The starting design was a 69-residue minibinder set against 4-hydroxybenzoyl-CoA thioesterase from Chromatiaceae, which it met mainly through a helix and a strand. All structures and binding outcomes here are computational predictions, and none was measured.

Target sequence: MPLEPYAYALRIRLHDTDAAGVLFYGHLFRHAHDAYEAFMEHLGFPLKDLIGTGASALPLPITQAQARYERPLRLGDRVRVELRVAAVRRRSFALDYRFLDDRGHTCARARTVHCLVSQEDAGLPAELHQALIARVASAGPSP

Starting binder: GEVKPVTVDEMIELLEEAHKDLTPEKPTVTRTFRVGENDVTITIQALDPGSPDWIRPADASILIRAREN

Predicted structure:
């Protein structure tokens, strides 16, 4: 049974667009990151608890990102971002994003890879790792 | 220096800079930038360079590698 994706809603703002009022594809990564932040909070890992340099910090920078921009999104468009966990590794995870307009058309897709940066040879915290594994898309291969 | 993560805003700025290299005759660009101690490689590919809307590239990718030191 396929797992329902995490959903995040947004509206294309003026600062997202070019002179023709069309979303510049670079801003897809900002919107993907906003969805990621909301998703992490939903899992119990709000970014405010992860940032910093203290012992409780969990730095998870993006190390790879990609996007395919298929249909234009314009100023004022309502967008639903569907986020799925594509893969989980000991120290990293990958997320897939679909950007849907209010008519249900897929306008763009993205993928981000987040890697734990630590001087210790530690993996992702067990609670986060388990929460991510529980959400791996059913179509994705398992190692 | 300390290795700081590349921010999303920095990624977008670099995408904007690399985007300037696209033309109908050169619909694929790859640029590598230094951001602090990170190398950021950006590839942008227009999927339909013959269309009136060719400037809206279909694929963009970003690879970030920290220097070892």

The binder's third strand paired with a target strand through backbone hydrogen bonds, from binder A58, A60, I62 and I64 to target Y69, A67, A65 and T63, respectively. Its first helix lay across the target surface running from F24 to H33. Binder D9, R56 and D59 formed salt bridges with target R30, D18 and R68, in that order. Each trial mutated the best binder so far, the incumbent, and was judged against it.

Trial 1 was I64S, and predicted affinity fell sharply. The isoleucine, in the third strand, had rested against target T63 and shared a backbone hydrogen bond with it. Serine kept only a glancing contact, and the hydrogen bond disappeared. A larger side chain probably helped hold this end of the strand in place.

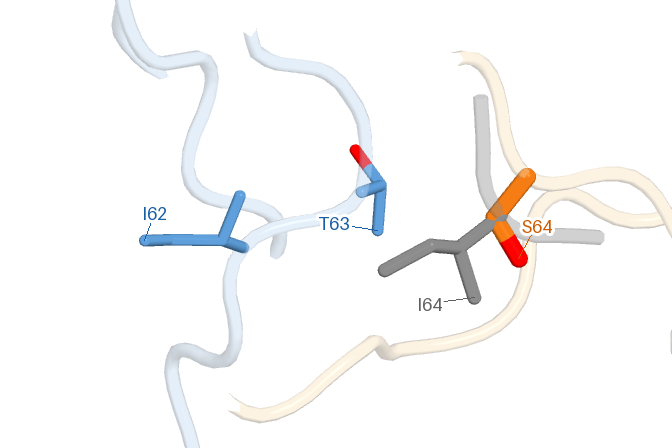
I64S beside target I62 and T63, with the old side chain in gray, the new one in orange and target residues in blue. The close-ups each come from a single predicted structure, whose polar contacts are dashed; the discussion ignores those that don't recur across predictions.

With P57F in trial 2, the modelled interaction got stronger. The proline, in the loop just before the third strand, had touched target Y25, whereas phenylalanine lay along target Y69, E70, R71 and P72. Binder L47, A58 and A60 also gained contacts with target E70, Y25 and F29, respectively. The broad ring likely helped by covering surface that proline could not reach, since even charged residues offer carbon atoms to pack against. P57F was carried forward.

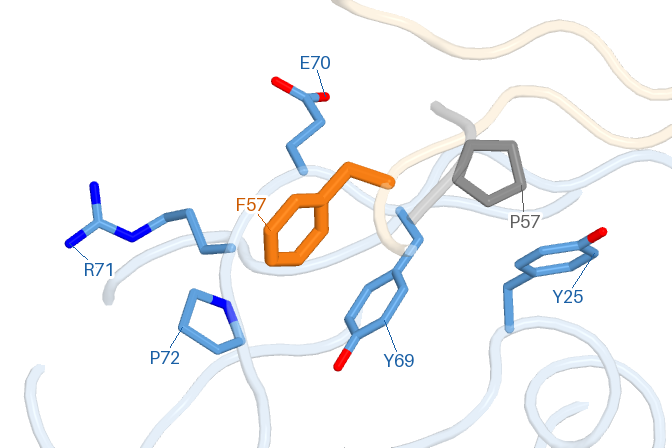
P57F with target Y25 and the stretch from Y69 to P72.

Predicted affinity rose in trial 3, which made L15V in the first helix. Leucine had leaned on target F29, while valine sat against target F24 and Y25, and binder I12 lost its contact with target H27. The shorter side chain may have let the helix settle more comfortably on this aromatic patch, though the contacts alone do not establish that. The incumbent now carried L15V/P57F.

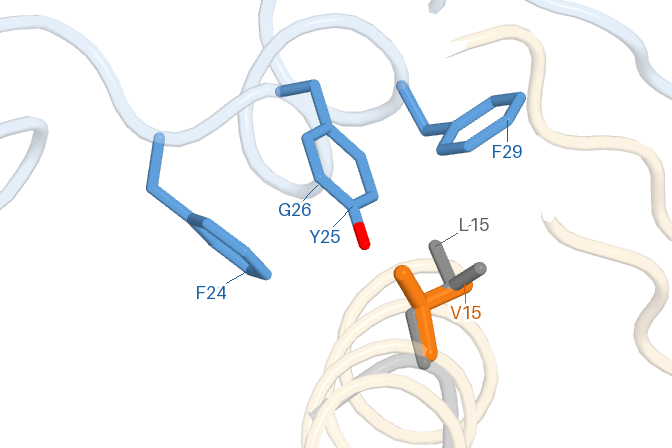
L15V among target F24, Y25, G26 and F29.

Trial 4, L63D, left predicted affinity about the same. Leucine in the third strand had lain against target Q64, and aspartate only brushed target T63 and Q64, while binder V3 picked up a contact with target T63. Either the leucine contributed little or the new contact made up for it. The mutation was not kept.

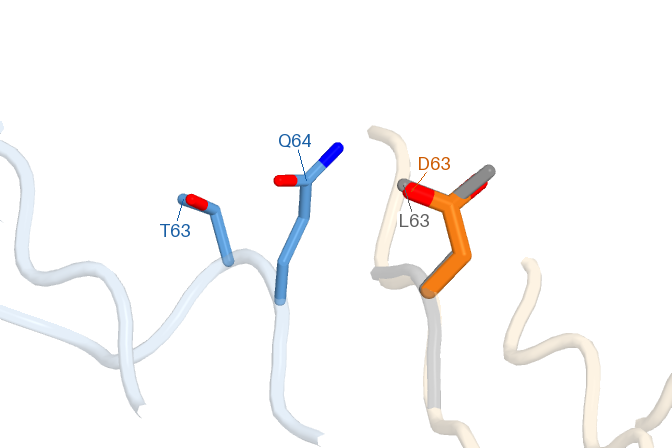
L63D next to target T63 and Q64.

S61K, in trial 5, made no appreciable difference to the modelled interaction. Serine and lysine both contacted target Q66 from the third strand, and the added charge found no salt-bridge partner. The longer side chain apparently had nothing more to offer, and the incumbent stayed.

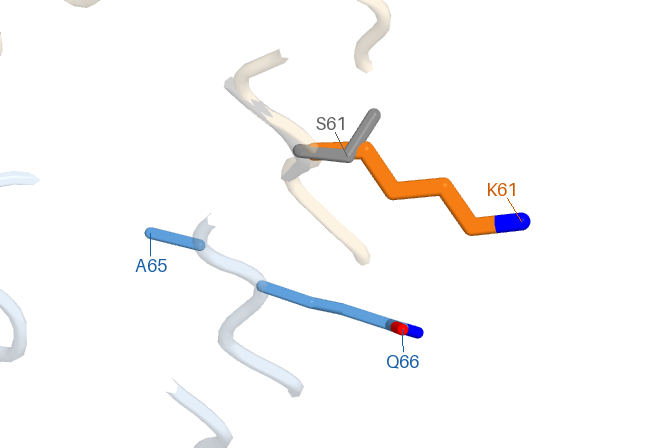
S61K alongside target A65 and Q66.

Trial 6 combined I12Q/I55Y/I64R, and the modelled interaction got weaker. In the helix, I12 had packed against target G26 and R30; glutamine kept the former, lost the latter and hydrogen-bonded to target H27. At loop position 55, isoleucine had grazed target Y25, and tyrosine did no more than graze target D18 and Y25. Arginine at 64 preserved the packing and backbone bond with target T63, reached target P61 and hydrogen-bonded to the backbone of target I62. The new hydrogen bonds evidently did not cover the cost, but no single mutation could be blamed. All three were dropped.

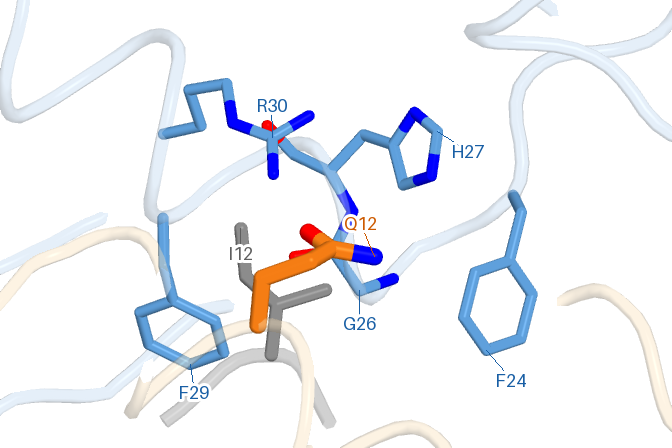
I12Q with target F24, G26, H27, F29 and R30.

In trial 7, F57V lowered predicted affinity. Where phenylalanine had spanned target Y69 through P72, valine reached only target E70. Both proline and valine had now fared worse than the aromatic ring, which suggested that this position needed reach and surface area as well as hydrophobicity. F57 remained.

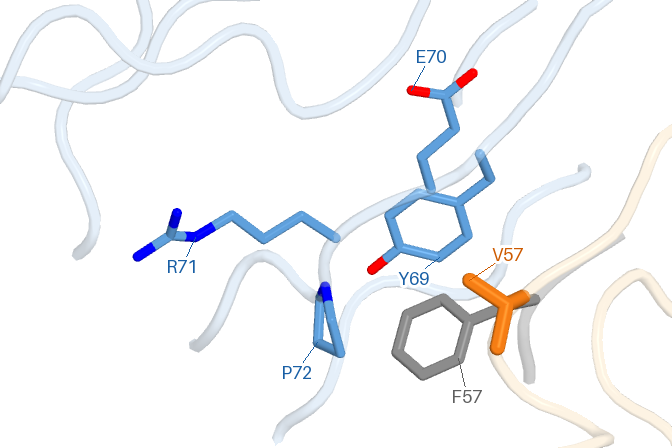
F57V against target Y69, E70, R71 and P72.

Predicted affinity held roughly steady with V8L in trial 8. Valine in the first helix had contacted target R30 and H33. Leucine kept both and added target F29, but binder I12 lost touch with target G26. The gain and loss may have cancelled, and valine was retained.

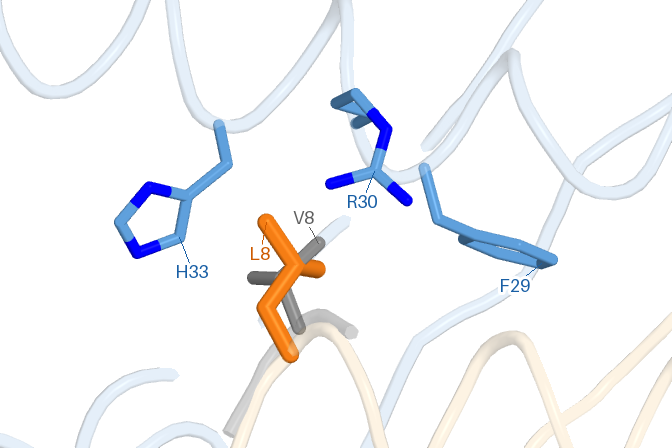
V8L facing target F29, R30 and H33.

Trial 9 introduced I62L, with little effect on the modelled interaction. Leucine maintained the strand's backbone bond to target A65 and the contact with target F29, but gave up isoleucine's packing against A65. Meanwhile, binder M11 gained target F29 and binder I64 gained target I62. This looked like an even redistribution of hydrophobic packing, and the incumbent stood.

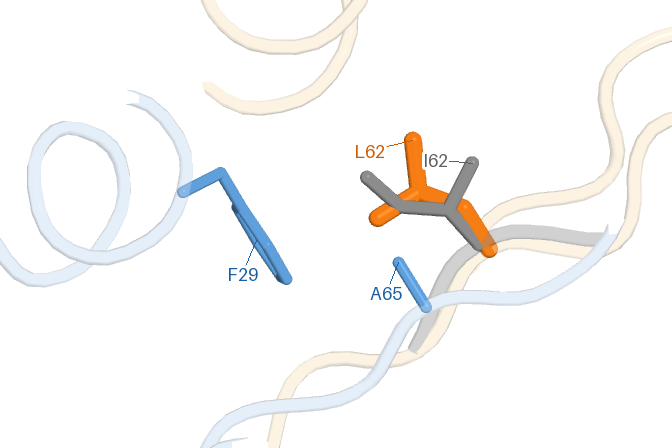
I62L near target F29 and A65.

The modelled interaction weakened in trial 10, which placed I44K in the second strand. Lysine still touched target Y25, as isoleucine had, but its surroundings shifted. Binder E16 and H19 lost their contacts with target F24, and H19 lost its hydrogen bond to target Y25. New contacts did not compensate: binder M11 met target F29, and the backbone of binder A60 hydrogen-bonded to target Y25. A charge beside this aromatic patch plausibly disturbed the seating of the helix. I44 was kept.

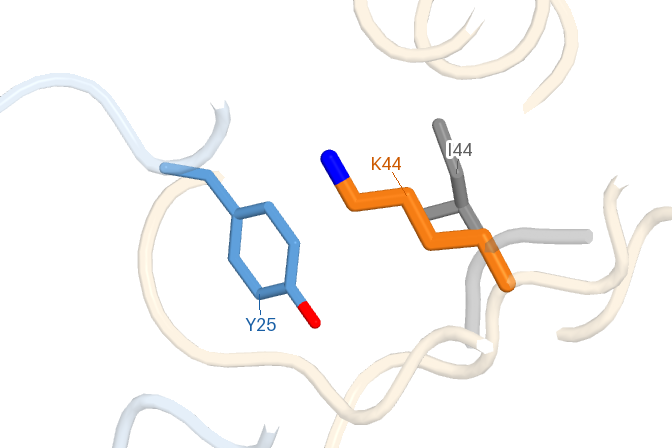
I44K beside target Y25.

Trial 11 made I12S, and predicted affinity fell. Isoleucine had packed against target G26 and R30. Serine still touched R30 and formed hydrogen bonds to target H27 and the backbone of target G26, while binder E2 and V15 gained contacts with target V117 and G26, respectively. Polar groups must shed water to bond at an interface, so these bonds probably repaid less than the nonpolar bulk had provided. That reading also fitted the glutamine in trial 6, although other mutations clouded that result. The incumbent was unchanged.

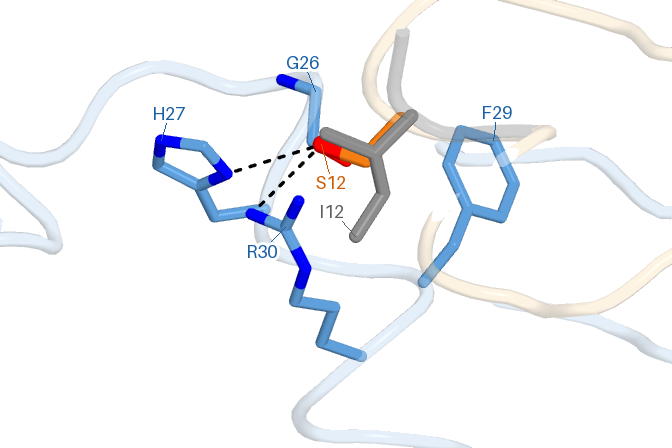
I12S with target G26, H27, F29 and R30.

R34P/A58V/D59E made up trial 12, and the modelled interaction grew stronger. Position 34, in the first strand, had no consistent contact with the target before or after. Valine at 58 kept alanine's contact with target Y25 and its backbone bond to target Y69. Glutamate at 59 kept the salt bridge to target R68, though not aspartate's packing against it. Near the binder's N terminus, E2 gained target V117 and V3 gained target T63. Valine and glutamate generally suit strands better than alanine and aspartate do, which might have steadied the pairing, but no variant separated the three mutations. All were carried forward.

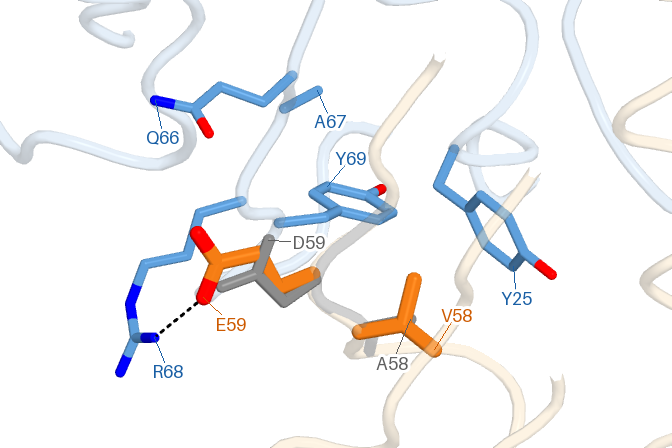
A58V and D59E with target Y25 and Q66 through Y69.

Trial 13 repeated I62L on the new incumbent, and predicted affinity was essentially unchanged. Leucine again held on to target F29 and the backbone bond with target A65 while losing the packing against A65. A matching result in two backgrounds suggested that either aliphatic side chain would serve. Isoleucine stayed.

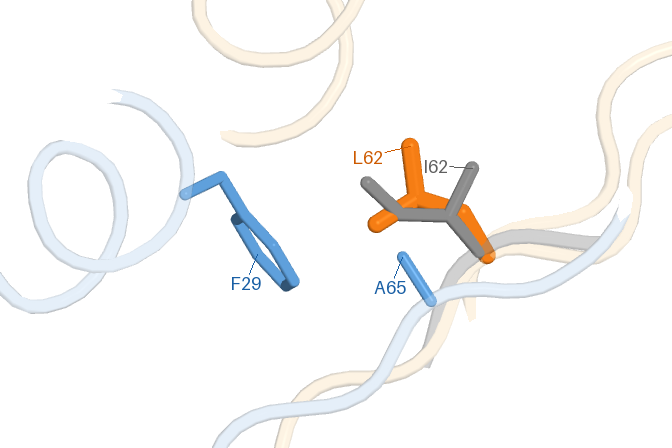
I62L in the trial 13 variant, with target F29 and A65.

After L47I in trial 14, the modelled interaction was about as strong as before. This loop leucine had contacted target R68 and E70. Isoleucine kept only R68, against which binder E59 now also packed. The exchange seemed too minor to matter and was not adopted.

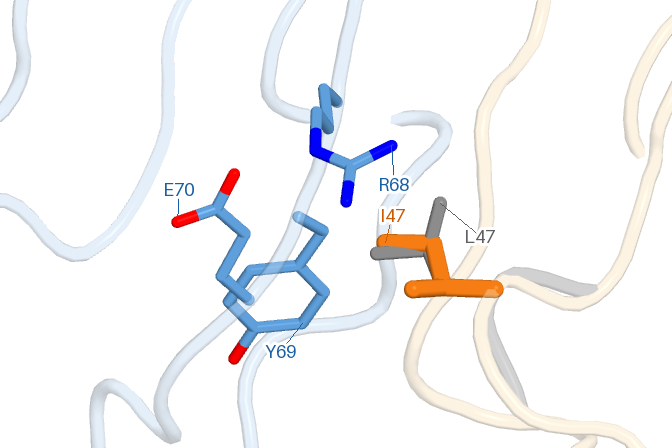
L47I by target R68, Y69 and E70.

Trial 15, L63E, neither raised nor lowered predicted affinity noticeably. Glutamate traded leucine's packing against target Q64 for faint contact with target T63 and Q64, much as aspartate had. This time no other contact appeared, which supported the idea that the side chain at 63 contributed little. The incumbent kept its leucine.

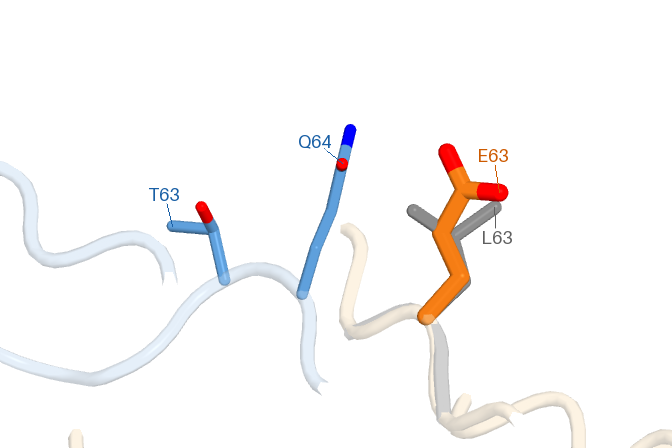
L63E next to target T63 and Q64.

In trial 16, R56K left the modelled interaction at much the same strength. Lysine preserved this loop's salt bridge to target D18 but lost arginine's contact with target V22. That contact therefore appeared dispensable, while the need for a positive charge went untested. R56 was retained.

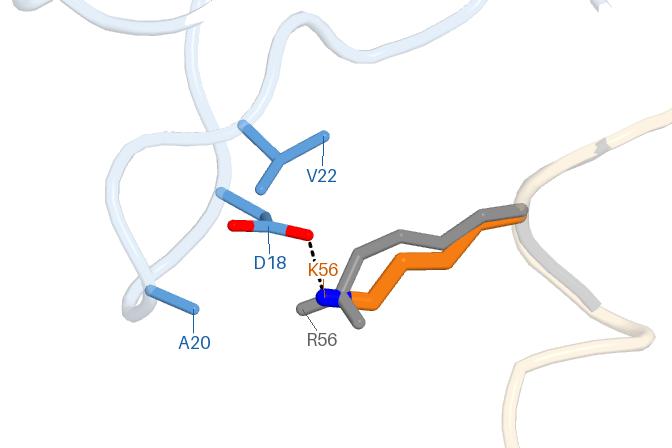
R56K with target D18, A20 and V22.

The best design overall was the one from trial 12, carrying L15V/R34P/P57F/A58V/D59E. Its predicted affinity was far higher than that of the start, and its interface was modelled with confidence.

Final binder: GEVKPVTVDEMIELVEEAHKDLTPEKPTVTRTFPVGENDVTITIQALDPGSPDWIRFVEASILIRAREN

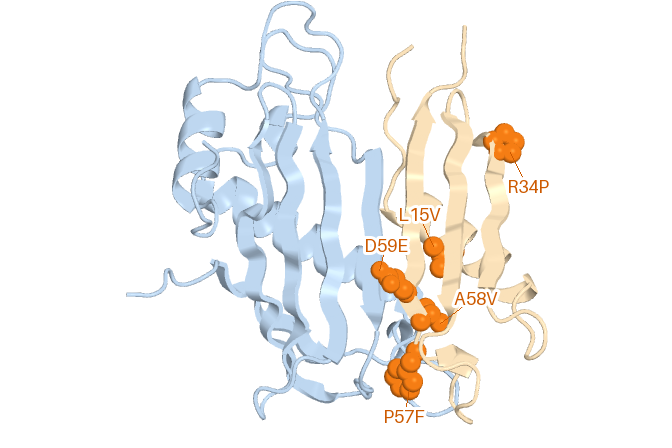
The final complex, with the target in pale blue, the binder in pale orange and the side chains that differ from the start as orange spheres.

Taken together, the predictions favored a binder that paired a strand with target T63 through Y69, using the backbone at positions 58, 60, 62 and 64, and covered the neighboring aromatic patch with nonpolar side chains. They favored a large aromatic residue at binder position 57 to lie along target Y69 through P72, isoleucine at 64 against target T63, and isoleucine or leucine at 62 against target F29. In the binder's helix, they preferred isoleucine at 12 and the compact valine at 15, which in the final model sat against target Y25 and F29. Binder I44 and H19 also met target Y25. Binder P34, V58 and E59 were supported only as a set.

The final model retained salt bridges from binder D9, R56 and E59 to target R30, D18 and R68. Binder positions 8, 47 and 56 tolerated conservative swaps, and 61 and 63 accepted the charged residues tried. The changes to avoid, by these predictions, were serine at 64 above all, a small side chain at 57, lysine at 44, and trading nonpolar packing at 12 for hydrogen bonds.